Nanobody mutations against a Halomonas multi-sensor hybrid histidine kinase

A helical glutamate, flanked by a histidine and several nonpolar side chains, marked the site on this target, a multi-sensor hybrid histidine kinase from Halomonas (possibly a single domain of it). All structures and binding outcomes here were computed, and none was measured.

Target sequence: MTLLLESLQEFDIDTGLMYADGDQELYLEVLAMFHEQLVTEFANLPQQLSAPITDETARQVHTLKGSASSVGAKQIEAAANTIDQRIKEEASAIDATLLEKLNSAIIAAVQALNRAL

Starting nanobody: QVQLQESGGGLVQPGGSLRLSCAASGGTLDDSVLSWVRQAPGEGREWVSSIYTRIDRAFYADSVKGRFTIARDNVKNTLYLLMDSLKSDDTAVYYCAKYSYGSLNNAYDHWGQGTQVTVSS

This is the structural model for those sequences.
């Protein structure tokens, strides 16, 4: 259990455990749920955001920001937060560079979770 | 190369039970995340349960905890979902999916065709 969490270099484990009230078992459950979300619900989200923003993709960005925050996925949280802010400012399109940053952060997080879980 | 085929769906009364099977062929279910995902008419896909085979741990969505059990039979190369205390809200097409740990992709690499579960009074 402890060795599993130590292999999550891409995650702020202290923050994630704080949201789980220090419960390592609960944090493991939330990490597994996040891994599932990344490989299903959010797998194509960066690609979808290259098209005009919809209510659905805006909601997905907001959800991804919150989920990433709660597990300590800092790179995803930062990219999703910037995109979320651009959507709130009524941007018609999201920078390709920012979408690439989000995609790379998702890939890095999935690779870390593949090693730990 | 891996092919997944679900079976065991059907029509059942509320409170009833079903066992879904997901048989794998052309490959193994080892070293993978194995999942059940469901989709009700007009809705998006909803994650139900997963086994993380590397750590031998099962996880469940809150909506099915205590009622559903995920299991794997390595000899038969088959994933199961045992569903008890079924409710009308459980009505959906149920898919099994596989994600290989060695994958560099951020998506499930194999999906079954689905099996219909209908819970009606």
């Amino acid at each position: 259990m402890t060795l599993l969490l130590e292999s999550l270099q891409e995650f702020d484990i202290d923050t994630g455990l704080m949201y789980a009230d220090g419960d390592q078992e609960l944090y493991l459950e939330v990490l597994a749920m996040f891994h599932e979300q990344l490989v299903t619900e959010f797998a194509n989200l960066p690609q979808q955001l290259s098209a005009p923003i919809t209510d659905e993709t805006a909601r997905q960005v907001h959800t991804l920001k919150g989920s990433a925050s709660s597990v300590g996925a800092k790179q995803i949280e930062a990219a999703a937060n910037t995109i979320d802010q651009r959507i709130k400012e009524e941007a018609s399109a999201i920078d390709a560079t920012l979408l690439e940053k989000l995609n790379s952060a998702i890939i890095a997080a999935v690779q870390a979770l593949n090693r730990a879980l | 190369q891996v092919q997944l085929q679900e079976s065991g769906g059907g029509l059942v009364q509320p409170g009833g039970s079903l066992r879904l099977s997901c048989a794998a062929s052309g490959g193994t279910l080892d070293d993978s995340v194995l999942s059940w995902v469901r989709q009700a008419p007009g809705e998006g896909r909803e994650w139900v349960s997963s086994i993380y085979t590397r750590i031998d741990r099962a996880f469940y969505a809150d909506s099915v905890k205590g009622r559903f059990t995920i299991a794997r039979d390595n000899v038969k190369n088959t994933l199961y979902l045992l569903m008890d205390s079924l409710k009308s809200d459980d009505t959906a097409v149920y898919y099994c999916a596989k994600y290989s740990y060695g994958s560099l992709n951020n998506a499930y690499d194999h999906w079954g065709q689905g099996t219909q579960v209908t819970v009606s009074s």

That glutamate, target Glu36, met the binder's framework Trp47 and CDR3 Tyr108. CDR2 covered target Leu28, Ala32, His35 and Leu117, while CDR3 lay across target Val39, Thr40 and Asn114.

Mutant 1 had threonine in place of CDR3 Tyr99, which rested against target His35, Val39 and Asn114 and hydrogen-bonded to the last. Predicted binding weakened greatly relative to the running best, the starting design. No reliable pose emerged, but threonine was probably too short to reach these partners.

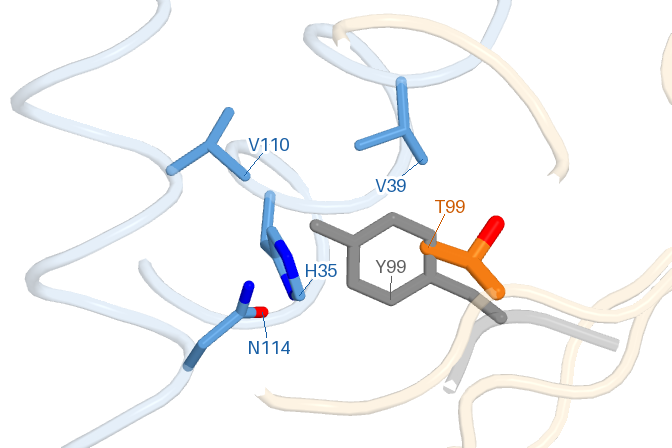
Threonine (orange) in place of Tyr99 (gray), with target His35, Val39 and Asn114 in blue. The close-ups each come from a single predicted structure, whose polar contacts are dashed; the description keeps to bonds found in a majority of the models.

Mutant 2 had glutamate in place of CDR3 Tyr108, which hydrogen-bonded to target Glu36 and covered Val39 and Thr40. Set against the running best, its modelled binding was inferior. Its placement was uncertain, though a carboxylate would plausibly repel target Glu36 and forfeit the ring's packing.

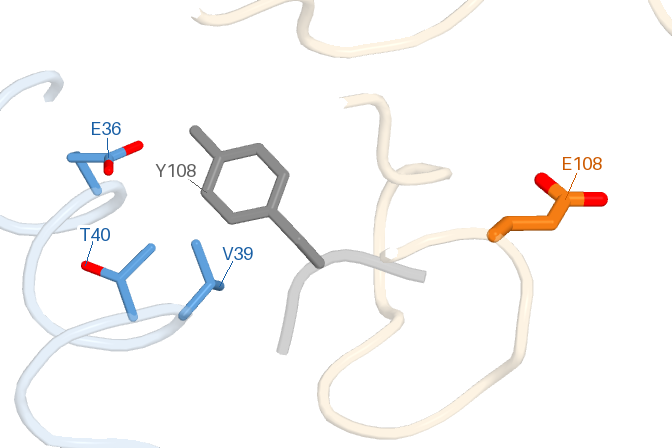
Glutamate in place of Tyr108, overlaid on the earlier pose, with target Glu36, Val39 and Thr40.

Mutant 3 had serine in place of CDR1 Asp30, which made no lasting contact, and glutamate in place of CDR3 Ala107, which grazed target Val39 and Ala43. This form was predicted to perform better than the running best, and both mutations were carried forward. Glu107 settled against target Ala43, while Ser30 stayed unengaged. The added packing may have helped, but neither mutation was tested alone.

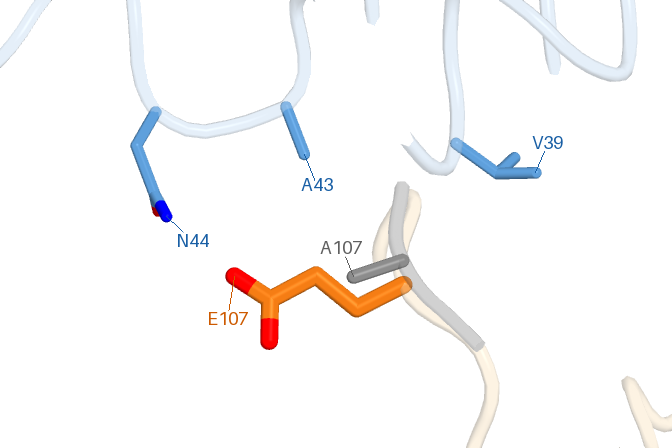
Glutamate in place of Ala107, with target Val39, Ala43 and Asn44.

Mutant 4 put threonine in place of Tyr99 on this new background, where the ring still met target His35, Val39 and Asn114. It was expected to associate far less readily than the running best. No dependable pose resulted, and insufficient reach again seemed the likely cause.

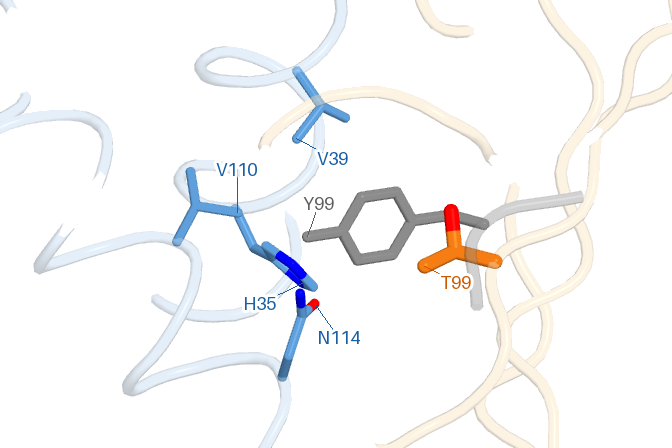
Threonine in place of Tyr99, with target His35, Val39, Val110 and Asn114.

Mutant 5 had proline in place of CDR2 Ile55, which lay against target Leu28 and Leu117. The computed call was much weaker binding than the running best. The complex could not be placed with confidence. Proline may have distorted the loop and withdrawn nonpolar surface from both leucines.

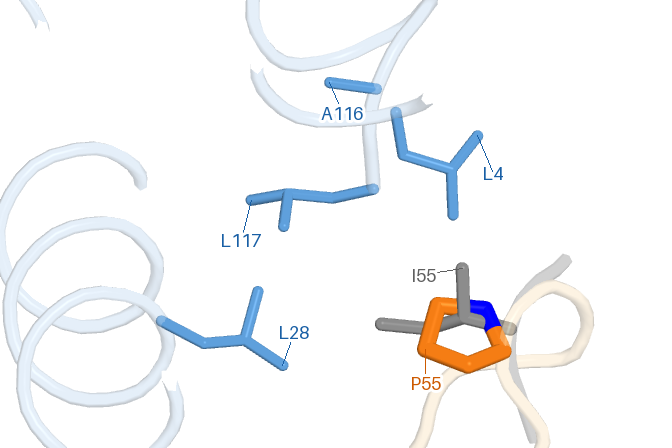
Proline in place of Ile55, overlaid on the earlier pose, with target Leu28 and Leu117.

Mutant 6 combined tyrosine in place of CDR2 Ser50, a hydrogen-bond partner of target Glu36, with glutamine in place of Tyr99, which contacted target His35, Val39 and Asn114. Its predicted binding was far inferior to that of the running best. No trustworthy contacts emerged. Crowding at position 50, lost packing at 99, or both could have been responsible.

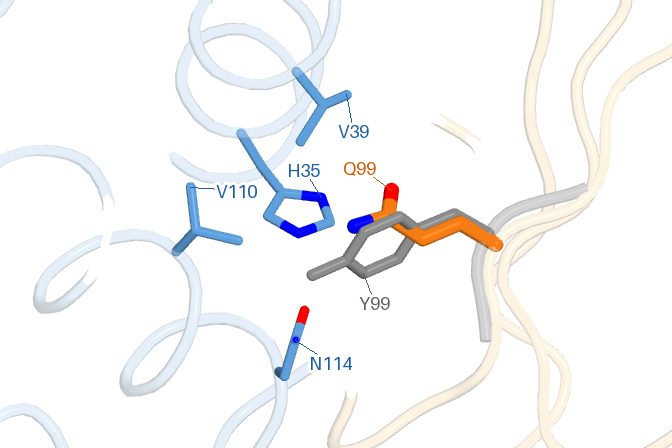
Glutamine in place of Tyr99, overlaid on the earlier pose, with target His35, Val39 and Asn114.

Mutant 7 had arginine in place of Tyr99, whose ring spanned target His35, Val39 and Asn114. In the model it performed better than the running best and replaced it. Arg99 hydrogen-bonded to target His35 and Asn114 and formed a salt bridge with Glu36. Binder Ser50 traded its hydrogen bond to that glutamate for packing, and binder Tyr52 gained packing there too. Hydrogen bonds from binder Tyr52 to the target Ala32 backbone and from the binder Tyr101 backbone to target Asn114 disappeared. Long reach with a complementary charge apparently outweighed those losses.

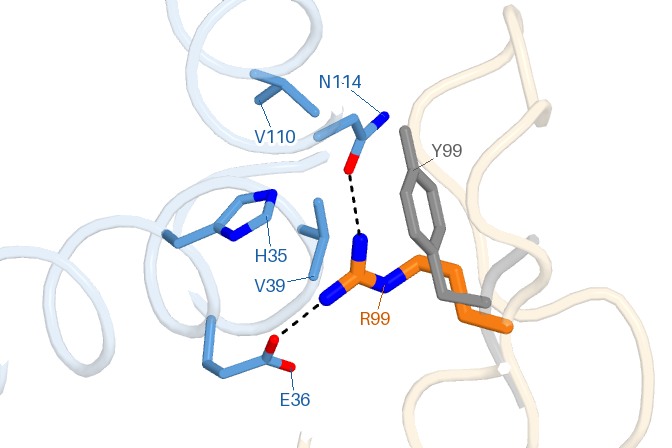
Arginine in place of Tyr99, with target His35, Glu36 and Asn114.

Mutant 8 had glycine in place of CDR3 Asn106, which leaned on target Val110. It was predicted to associate about as readily as the running best and was not kept. Gly106 only brushed target Val39, Val110 and Asn114. Binder Ser50 lost its packing on target Glu36, and binder Arg54 its bond to the target Asn114 backbone. The asparagine side chain seemed to contribute little.

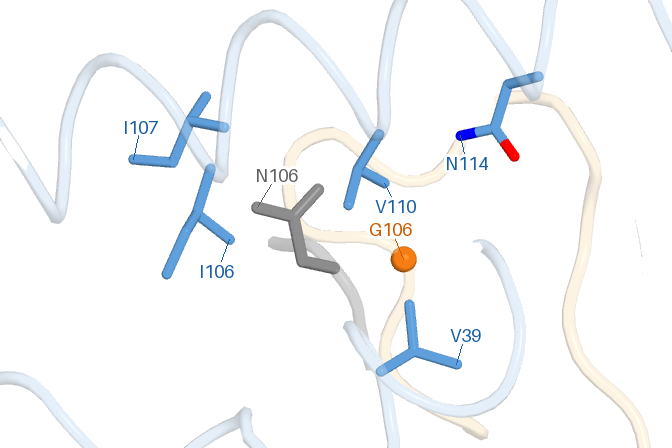
Glycine in place of Asn106, with target Val39, Val110 and Asn114.

Mutant 9 had glutamine in place of CDR2 Tyr52, which nestled among target Ala32, His35, Glu36 and Leu117 and hydrogen-bonded to the histidine and glutamate. Computed binding weakened sharply relative to the running best. The pose was unresolved. Glutamine could offer hydrogen bonds but presumably lacked the ring's broad packing surface.

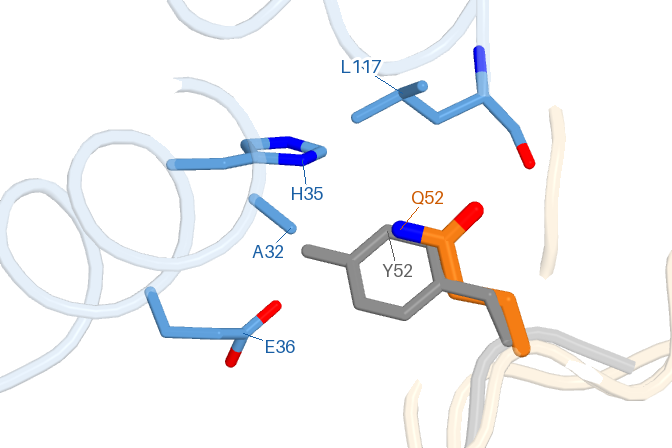
Glutamine in place of Tyr52, overlaid on the earlier pose, with target Ala32, His35, Glu36 and Leu117.

Mutant 10 had arginine in place of Ser50, which sat against target Glu36. Compared with the running best, its modelled binding was far inferior. No convincing pose was found. Despite its complementary charge, arginine was probably too bulky for a space that held serine.

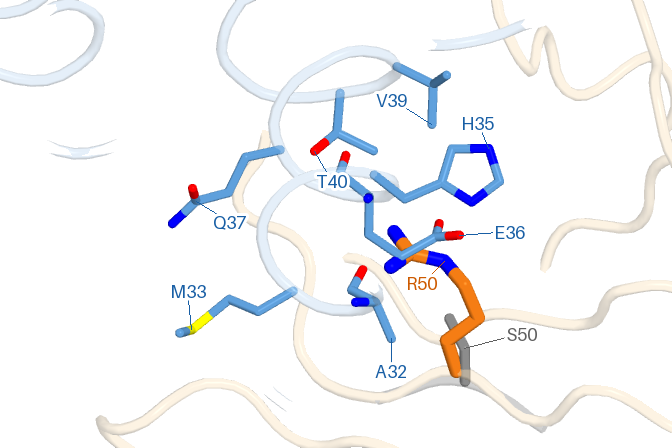
Arginine in place of Ser50, overlaid on the earlier pose, with target Met33, His35 and Glu36.

Mutant 11 had leucine in place of CDR3 Gly102, which had no persistent target contact. This form was predicted to perform on a par with the running best and was not retained. Leu102 likewise found no partner, so its extra nonpolar surface apparently went unused.

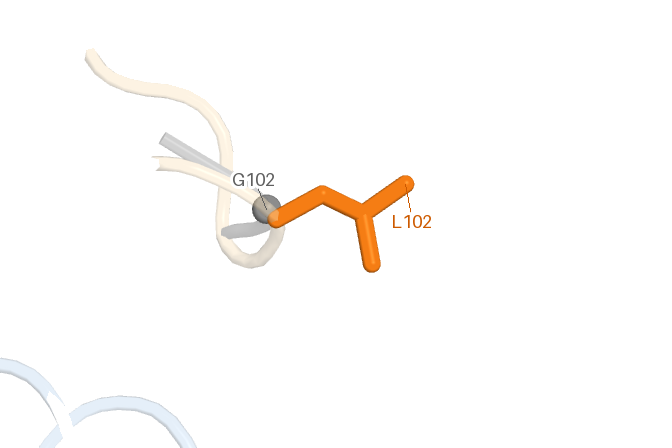
Leucine in place of Gly102, with no target residue near enough to draw.

Mutant 12 had isoleucine in place of Tyr52, the ring contacting target Ala32, His35, Glu36 and Leu117. It was expected to associate much less readily than the running best. Its contacts were uncertain, but a short, branched side chain probably could replace neither the flat ring nor its hydrogen bonds.

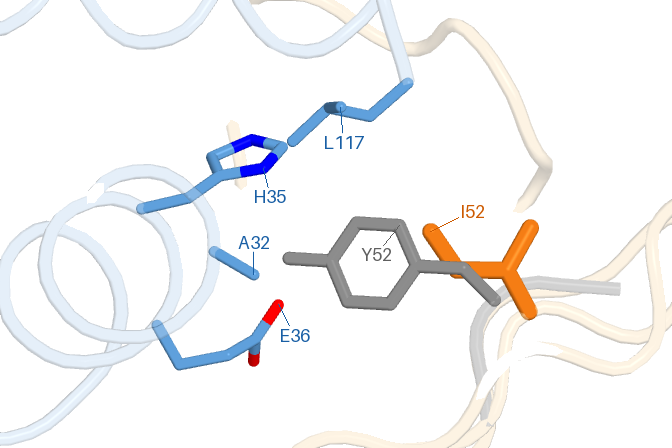
Isoleucine in place of Tyr52, overlaid on the earlier pose, with target Ala32, His35, Glu36 and Leu117.

Mutant 13 had glycine in place of Arg99, which bonded to target His35, Glu36 and Asn114, and aspartate in place of CDR3 Ser100, which had no regular partner. The predicted call was greatly weakened binding relative to the running best. No reliable pose remained. Losing arginine's bonds was a plausible cause, although added negative charge or loop flexibility could also have contributed.

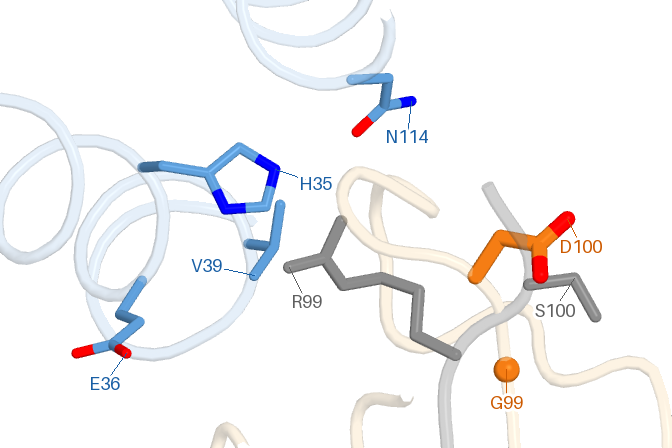
Glycine and aspartate in place of Arg99 and Ser100, with target His35, Glu36 and Asn114.

Mutant 14 had methionine in place of Ile55, which at this stage packed only against target Leu117. Set against the running best, its computed binding was superior, and the mutation was kept. Met55 reached target Met1 and Leu28 as well as Leu117. Its longer, flexible chain likely fitted this nonpolar patch more fully.

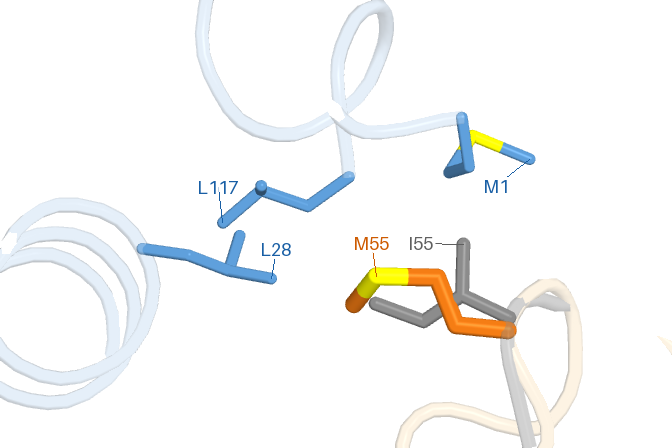
Methionine in place of Ile55, with target Met1, Leu28 and Leu117.

Mutant 15 had lysine in place of CDR1 Val33, which grazed target Glu36, and leucine in place of Asn106, which skimmed target Leu38, Val39, Ala43, Asn103, Ile106 and Val110. In the model it performed worse than the running best. Lys33 met target His35 and Leu117 and hydrogen-bonded to the Asn114 backbone, while Leu106 lay against target Ile107 and Val110. The binder Ser103 backbone gained a bond to target Asn114, but binder Arg54 lost its bond there, and binder Tyr52 and Arg99 lost packing on target His35 and Val39, respectively. Lysine may have displaced these neighbours, though it was not tested alone.

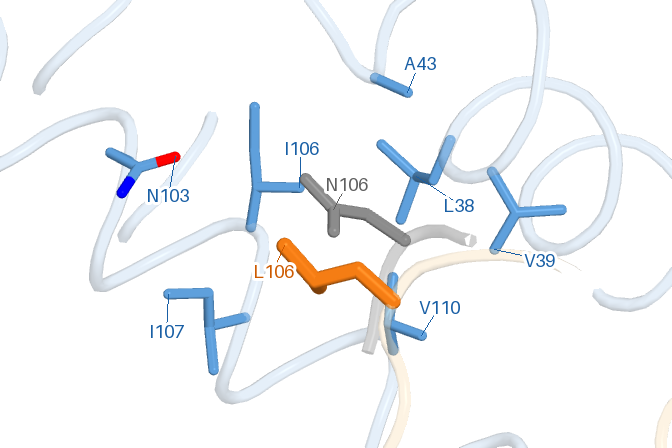
Leucine in place of Asn106, with target Ile106, Ile107 and Val110.

Mutant 16 had valine in place of Asn106, which loosely touched the same target surface around Val39 and Val110. It was predicted to associate about as readily as the running best and was not adopted. Val106 rested on target Ile107 and Val110, and binder Arg57 gained a salt bridge to target Glu29. These added contacts did not explain the unchanged outcome.

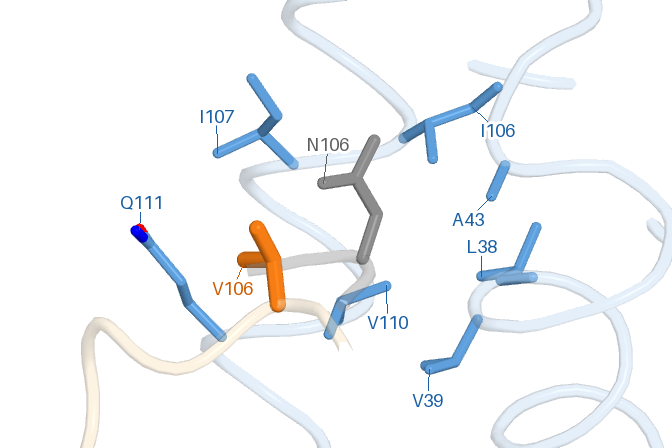
Valine in place of Asn106, with target Val39, Ile107 and Val110.

Mutant 17 had leucine in place of Tyr52, which still touched target Ala32 and Leu117 and hydrogen-bonded to His35 and Glu36. Modelled binding fell steeply relative to the running best. No secure pose emerged. As with isoleucine, nonpolar bulk alone seemed a poor substitute for a ring bearing a hydroxyl.

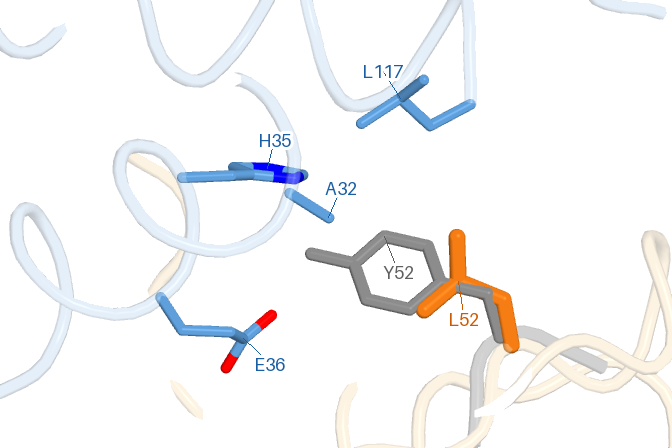
Leucine in place of Tyr52, overlaid on the earlier pose, with target Ala32, His35, Glu36 and Leu117.

The overall best was mutant 14, carrying Ser30, Met55, Arg99 and Glu107. Its predicted binding was far better than that of the starting nanobody, and its interface was modelled with moderate confidence.

Final nanobody: QVQLQESGGGLVQPGGSLRLSCAASGGTLSDSVLSWVRQAPGEGREWVSSIYTRMDRAFYADSVKGRFTIARDNVKNTLYLLMDSLKSDDTAVYYCAKRSYGSLNNEYDHWGQGTQVTVSS

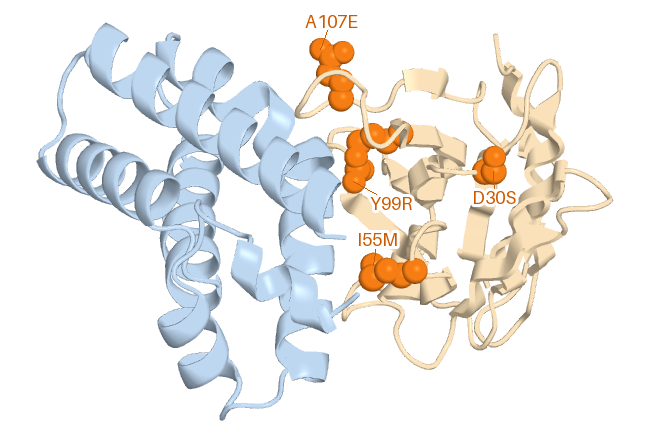
The final complex, with the target pale blue, the binder pale orange and the mutated side chains as orange spheres.

The predictions favored a binder that surrounded target His35 and Glu36 with a tyrosine at 52, a long, positively charged arginine at 99 and another tyrosine at 108, while keeping position 50 small. They also favored flexible, nonpolar methionine at 55 for target Met1, Leu28 and Leu117, and Ser30 with Glu107 as a pair. Binder Trp47 and Phe59 supplied further packing, and Arg57 and Lys65 formed salt bridges with target Glu25 and Glu29, though none of these was varied. Single mutations at binder positions 102 and 106 made little difference. The changes to avoid, by these predictions, were replacing the ring at 52, shortening 99, and introducing bulk at 50, proline at 55, glutamate at 108 or the Lys33 and Leu106 combination.